Q: The target is an IS110 family transposase from Eubacteriales, with this sequence: MYNAVGIDVSKGKSTVAVLQPAGVIIRKPFNVNHTSSELDELAKYIGSLEGETRVVLECTGRYHEPVVKTLSEAGLFVSAVNPHLIKNFGNNSIRKVKSDPADAKKIARYTLATKIKHVAKN

The starting minibinder is: SDKNLSYEEYEKLLPLVAFLMYTVLDEGNPTKKESKHIRKVLIKHDKDEKISFREIRRALRAAKRIVKKNKNDKDLQKAFKSYSKEIKKLLNQ

Predicted starting complex, target first:
Amino acid sequence: MYNAVGIDVSKGKSTVAVLQPAGVIIRKPFNVNHTSSELDELAKYIGSLEGETRVVLECTGRYHEPVVKTLSEAGLFVSAVNPHLIKNFGNNSIRKVKSDPADAKKIARYTLATKIKHVAKN
Amino acid sequence: SDKNLSYEEYEKLLPLVAFLMYTVLDEGNPTKKESKHIRKVLIKHDKDEKISFREIRRALRAAKRIVKKNKNDKDLQKAFKSYSKEIKKLLNQ
């Protein structure tokens, strides 16, 4: 069983959603700026979660690179996936109104539902 | 019959079921009692345990009741309709 951390990456900041097995939520979605100190604090927080954790984010341009670098260097399971993978999951989009918290939660649900495997590169 | 899905079709079915059930738990705000069958399916999925079609149908019925109680959440209504239709199609192959 795995905790899922979905990260919706924007220019200079990210929105983070944490979903635990069987739908347990211990923290509402929150923002992280792409500064060294905030990304290090995020890595420590994710590392403090009980059990195995899988961090998933979408590749959108190059904005995700500092997030992937910091979290991976901290020893975390991080997978950066093609945005079309989640968009094309199932027959239809789950939501019509886009927001950073909703997108981060969608990434976290996708992670748990598909039991996403580690992707060692790009 | 409902039990004749190939291994590949079953592997396609379960992620769709789990995604819908996690969505309903998060967006539908159910009580512990209302979500009992949903959580049972998710726990089995997370543990790679076998899930029967009866268990999936039971979880779908529970999800439908939760979604009906959320009349003002049109996005949840549409998501449930879309995903349940796809799931039922796979169950009836």
């Amino acid at each position: 069983m795995y905790n899922a951390v979905g990260i919706d990456v924007s220019k200079g900041k990210s929105t983070v959603a944490v979903l635990q097995p069987a739908g347990v939520i211990i923290r509402k979605p929150f923002n992280v700026n792409h500064t060294s100190s905030e990304l290090d604090e995020l890595a420590k927080y994710i590392g403090s979660l009980e059990g195995e954790t899988r961090v998933v984010l979408e590749c959108t341009g190059r904005y995700h690179e500092p997030v992937v670098k910091t979290l991976s260097e901290a020893g975390l399971f991080v997978s950066a996936v093609n945005p079309h993978l989640i968009k094309n999951f199932g027959n239809n989009s789950i939501r019509k109104v886009k927001s950073d918290p909703a997108d981060a939660k969608k990434i976290a649900r996708y992670t748990l539902a598909t039991k996403i495997k580690h992707v060692a590169k790009n | 019959s409902d039990k004749n899905l190939s291994y590949e079709e079953y592997e396609k079915l379960l992620p769709l079921v789990a995604f819908l059930m996690y969505t309903v738990l998060d967006e539908g705000n159910p009580t512990k009692k209302e979500s009992k069958h949903i959580r049972k399916v998710l726990i089995k999925h997370d543990k790679d345990e076998k899930i029967s079609f009866r268990e999936i149908r039971r979880a779908l019925r529970a999800a439908k009741r939760i979604v009906k109680k959320n009349k003002n959440d049109k996005d949840l209504q549409k998501a449930f309709k879309s995903y349940s239709k796809e799931i039922k199609k796979l169950l009836n192959q």

A: All the structures and binding effects discussed here come from computation rather than experiment.

Q: What does Phe19Gln do in the first round?

A: The modelled interaction gets much weaker. Phe19, on the binder's first helix, lies against the target's Phe89, Ile94, Arg109, Tyr110 and Ala113. With glutamine, no reliable pose emerges. A flexible, polar amide is probably a poor substitute for a ring on this largely hydrophobic patch.

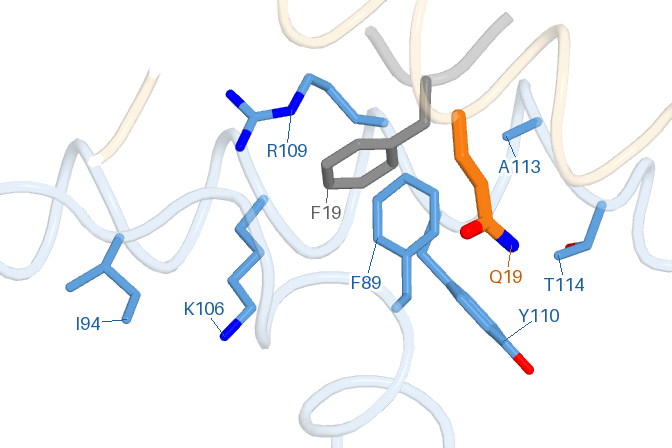
Phe19Gln near the target's Phe89, Arg109 and Tyr110, with the old side chain gray, the new one orange and target residues blue. Throughout, dashed lines are the polar contacts of just the one model drawn; the text goes by what most predictions agree on, which may be fewer bonds.

Q: And Asp26Tyr, on the same helix?

A: That variant is predicted to bind worse. Asp26 forms salt bridges with the target's Lys105 and Arg109, whereas the tyrosine version cannot be placed with confidence. Losing the negative charge opposite two basic residues is the likely cause.

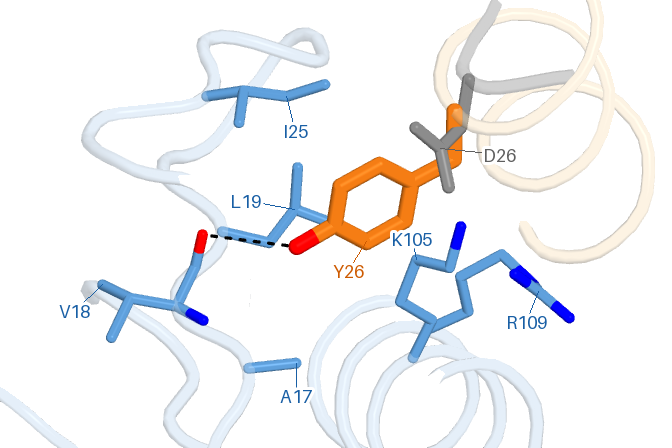
Asp26Tyr beside the target's Ile25, Lys105 and Arg109.

Q: How does Thr23Val compare with the start?

A: The predicted effect is strongly negative. Thr23 rests against the target's Arg109, and valine leaves the pose uncertain. The two side chains are similar in size, so the hydroxyl may matter, though that packing contact alone doesn't explain so large a loss.

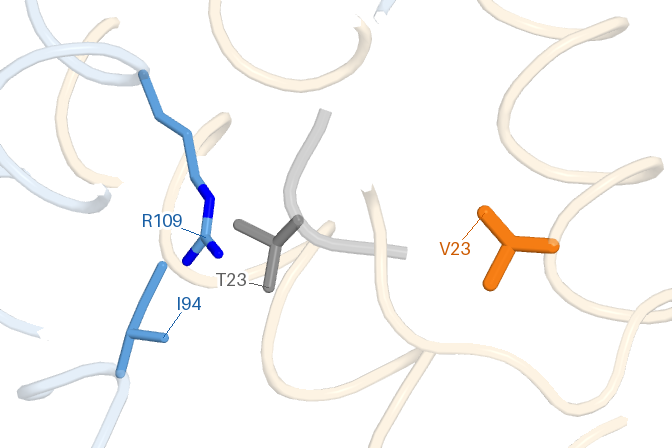
Thr23Val, overlaid on the earlier design's pose, with the target's Ile94 and Arg109.

Q: What about Tyr22Asn?

A: It is predicted to bind far worse. The binder's Tyr22 spreads across the target's Leu19, Ala22, Gly23, Arg109 and Leu112, and hydrogen-bonds to the backbone of that alanine. Asparagine yields no convincing pose, presumably because it cannot cover the same surface.

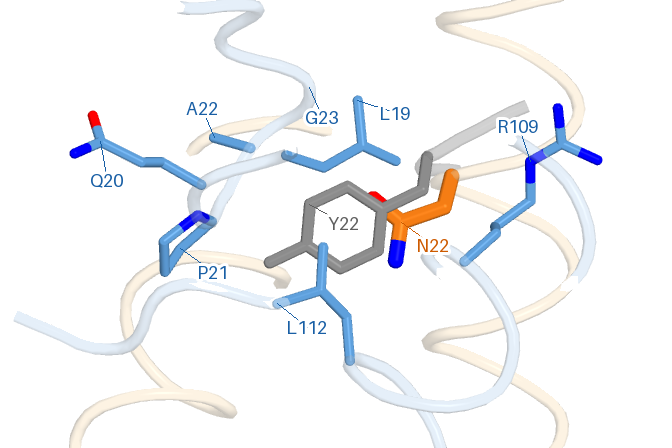
Tyr22Asn among the target's Leu19, Ala22, Arg109 and Leu112.

Q: What happens with Phe19Tyr?

A: The modelled interaction gets stronger, and this becomes the working design. Tyrosine keeps the contacts with the target's Phe89, Arg109, Tyr110 and Ala113, but not Ile94. The binder's Asp26 trades packing against target Arg109 for Ile25, while its Tyr22 and Arg39 lose their hydrogen bonds to target Ala22. Keeping the ring probably preserves the fit, but the contacts don't clearly account for the gain.

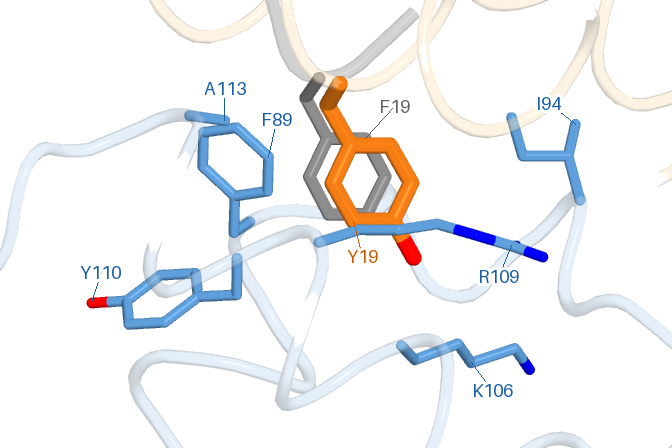
Phe19Tyr with the target's Phe89, Ile94, Arg109, Tyr110 and Ala113.

Q: If Leu16Phe is added to that?

A: The predicted effect is negative. Leu16, on the first helix, touches the target's Phe89. Phenylalanine reaches Gly90 as well, and the binder's His45 gains a hydrogen bond to the backbone of target Leu112. Despite the added contacts, the bulkier ring may fit less comfortably.

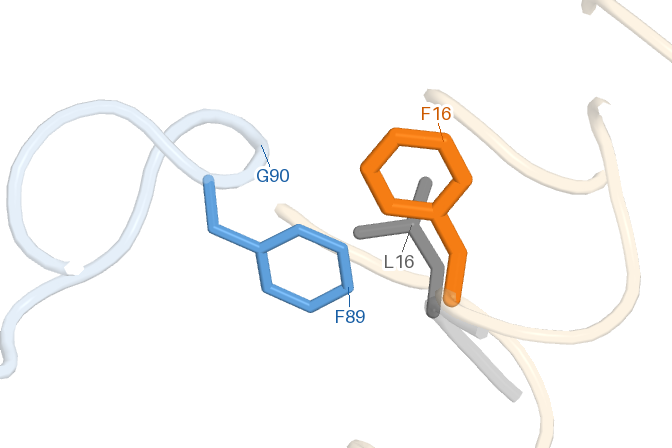
Leu16Phe next to the target's Phe89 and Gly90.

Q: How does Tyr22His fare?

A: It is predicted to bind worse than the working design. Histidine still meets the target's Ala22, Arg109 and Leu112, but loses Leu19 and Gly23. The binder's Asp26 regains its packing against target Arg109, and its Arg39 the hydrogen bond to target Ala22, apparently without making up for the smaller ring.

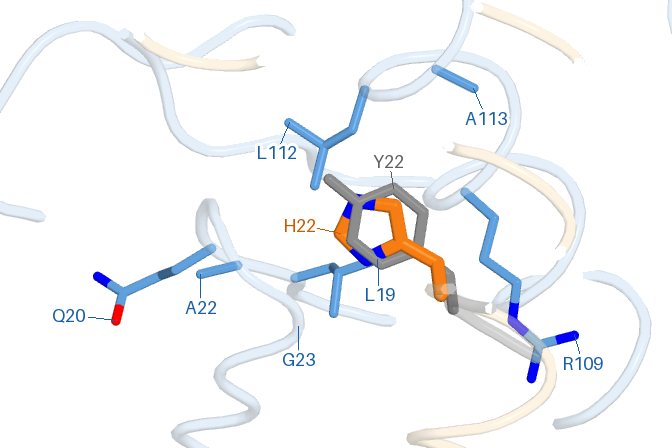
Tyr22His with the target's Leu19, Ala22, Gly23, Arg109 and Leu112.

Q: What does His45Phe do, on the second helix?

A: The modelled interaction gets far weaker. His45 hydrogen-bonds to the backbone of target Ala113, and engages target Lys115 through packing and a hydrogen bond from its own backbone. With phenylalanine there is no dependable pose, plausibly because its ring cannot supply the side-chain hydrogen bond.

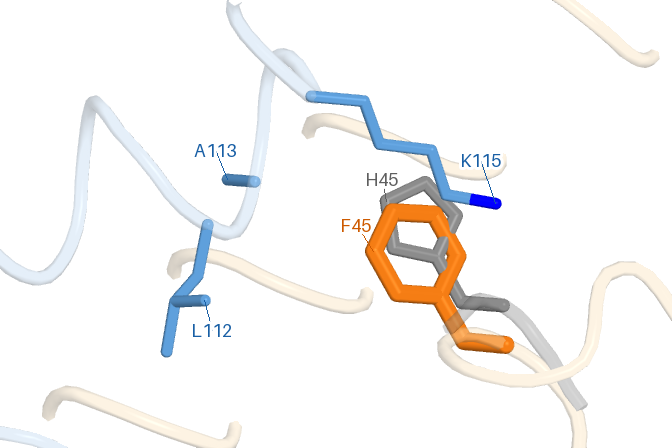
His45Phe near the target's Leu112, Ala113 and Lys115.

Q: And Ala79Val, on the fourth helix?

A: Here the predicted effect is negative. Neither the working design's alanine nor the valine holds a steady contact with the target. The binder's Asp26 and Arg39 recover the same contacts as with Tyr22His, which leaves the loss unexplained.

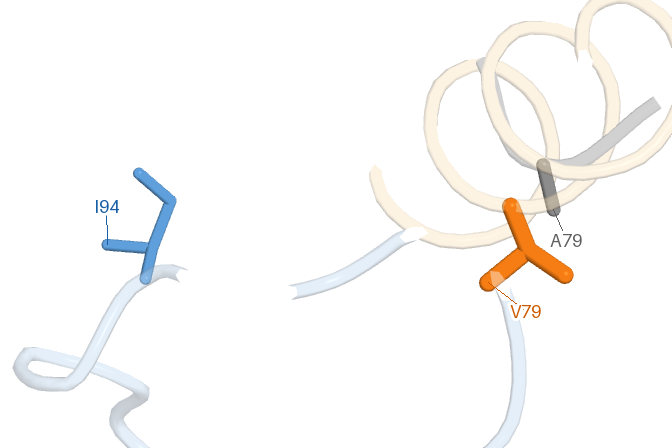
Ala79Val and the target's Ile94.

Q: What comes of Tyr19Leu?

A: This variant is predicted to bind much worse. Tyrosine sits against the target's Phe89, Arg109, Tyr110 and Ala113, while leucine gives no trustworthy pose. Taken with the glutamine result, this suggests that the site needs a broad aromatic ring, beyond simple hydrophobicity.

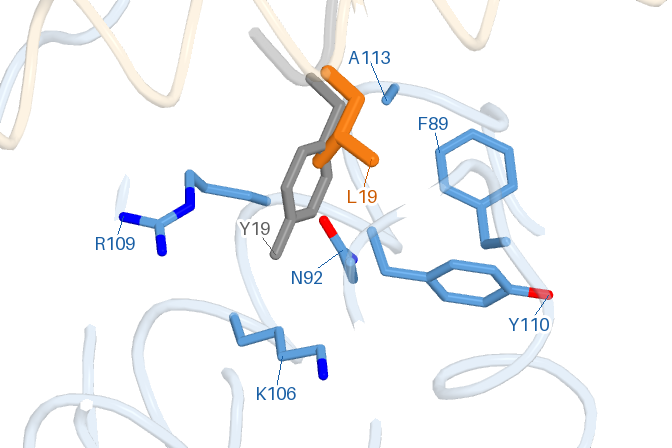
Tyr19Leu among the target's Phe89, Arg109, Tyr110 and Ala113.

Q: How about Arg39Leu, on the second helix?

A: The modelled interaction gets weaker. Arg39 only grazes the target's Ala22 in the working design. Leucine packs against it, but the binder's Asp26 loses its contact with target Ile25. That shift, or the loss of a long polar side chain, may outweigh the new packing.

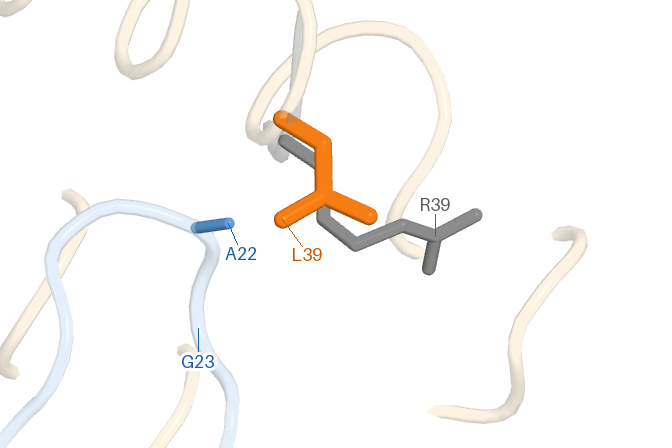
Arg39Leu beside the target's Ala22 and Gly23.

Q: What does the round with Asp46Ser/Lys78Asp show?

A: The predicted effect is positive, so both swaps join Phe19Tyr in the working design. On the second helix, Asp46 leans on the target's Met1, while serine just brushes Met1 and Pro21. Position 78, on the fourth helix, has no stable target contact before or after. The binder's Arg39 regains its hydrogen bond to target Ala22. Since the swaps arrive together, neither can take the credit alone.

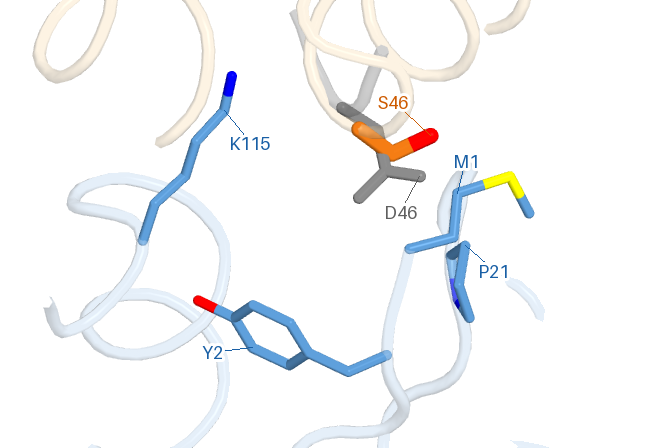
Asp46Ser near the target's Met1 and Pro21.

Q: And Asp78Glu/Ser82Gly?

A: Predicted binding is about the same, and the pair is not kept. Glu78 forms a salt bridge with the target's Lys96, which Asp78 lacks. Ser82 skims the target's Asn92 and Ile94, and glycine only Asn92. Glycine's tendency to loosen helices could offset the bridge, or both swaps could matter little.

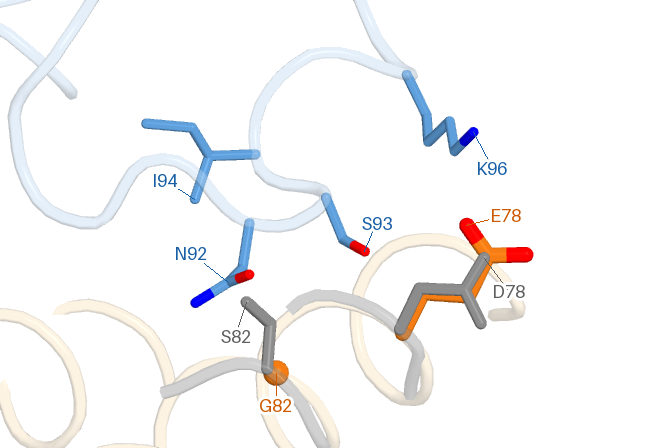
Asp78Glu/Ser82Gly with the target's Asn92, Ile94 and Lys96.

Q: What is the effect of Tyr83Asp, also on the fourth helix?

A: The design is predicted to bind better, and the swap is carried forward. Tyr83 hydrogen-bonds to the backbone of the target's Phe89 and lies against Gly90, whereas aspartate makes only glancing contact with Gly90 and Asn91. A shorter or acidic side chain may suit this target loop, but the contacts offer no clear reason.

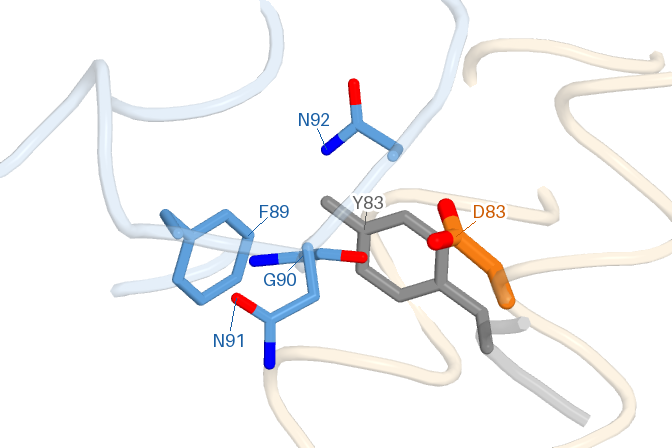
Tyr83Asp alongside the target's Phe89, Gly90 and Asn91.

Q: How does Tyr22Lys turn out?

A: The modelled interaction becomes much weaker. Tyrosine covers the target's Leu19, Ala22, Gly23, Arg109 and Leu112, and lysine leaves the binder without a credible pose. As with asparagine and histidine, losing the large ring probably hurts, and a positive charge near target Arg109 could add to the cost.

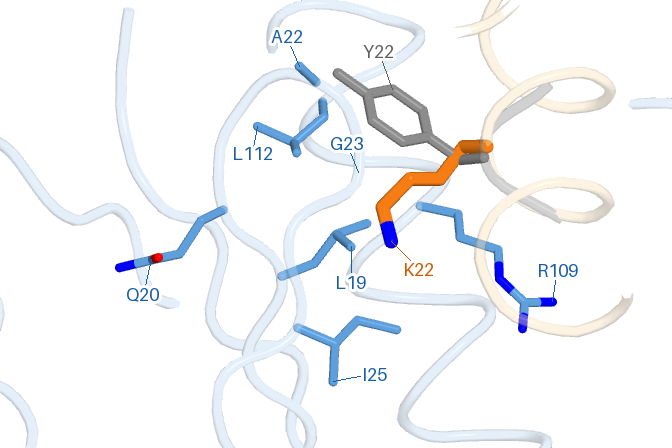
Tyr22Lys, overlaid on the earlier design's pose, with the target's Leu19, Ala22, Arg109 and Leu112.

Q: What about Ile43Glu, on the second helix?

A: The predicted effect is roughly neutral, so Ile43 stays. Isoleucine packs against the target's Ala22, which glutamate hardly reaches. The binder's Tyr22 gains a hydrogen bond to that alanine's backbone as its Arg39 loses one. Likewise, binder His45 gains packing with target Ala113 as binder Thr23 loses it with target Arg109. These exchanges may simply cancel.

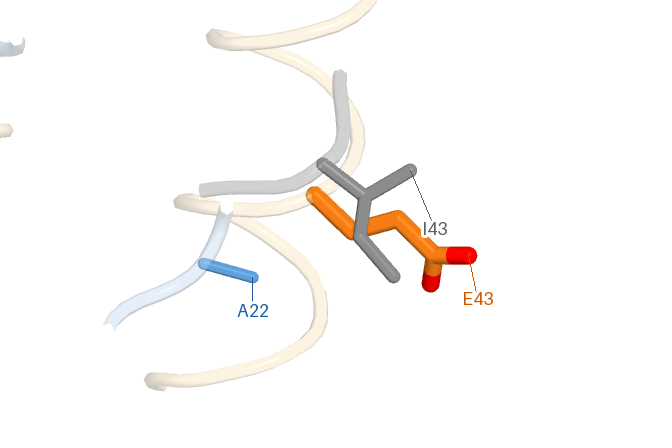
Ile43Glu next to the target's Ala22.

Q: Which design comes out best overall?

A: The one carrying Phe19Tyr/Asp46Ser/Lys78Asp/Tyr83Asp. It is predicted to bind far better than the start, with a confidently modelled interface. Its sequence is: SDKNLSYEEYEKLLPLVAYLMYTVLDEGNPTKKESKHIRKVLIKHSKDEKISFREIRRALRAAKRIVKKNKNDKDLQDAFKSDSKEIKKLLNQ

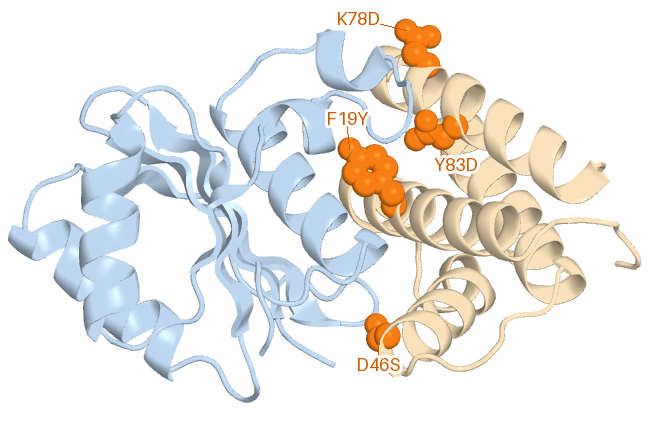
The whole final complex, with the target pale blue, the binder pale orange and the side chains changed by Phe19Tyr/Asp46Ser/Lys78Asp/Tyr83Asp as orange spheres.

Q: So what does this target want from a binder?

A: The predictions favor a first helix with two large aromatic side chains: Tyr19 against the target's Phe89, Arg109, Tyr110 and Ala113, and Tyr22 across the target's Leu19, Ala22 and Leu112. On the same helix, acidic Asp26 and Glu27 pair with the target's Lys105 and Arg109, while threonine is preferred to valine at 23, and leucine to phenylalanine at 16.

On the second helix, they favor side chains that can hydrogen-bond to the target's backbone, namely Arg39 and His45, while position 43 tolerates glutamate. At the binder's periphery, they favor Asp83 and the combination of Ser46 with Asp78, although these make little direct contact.

They argue against smaller or nonaromatic residues at binder positions 19 and 22, losing the charge at 26, hydrophobic replacements at 39 and 45, and valine at 79. Extra contacts alone are a poor guide to predicted binding, since several swaps add them without improving it.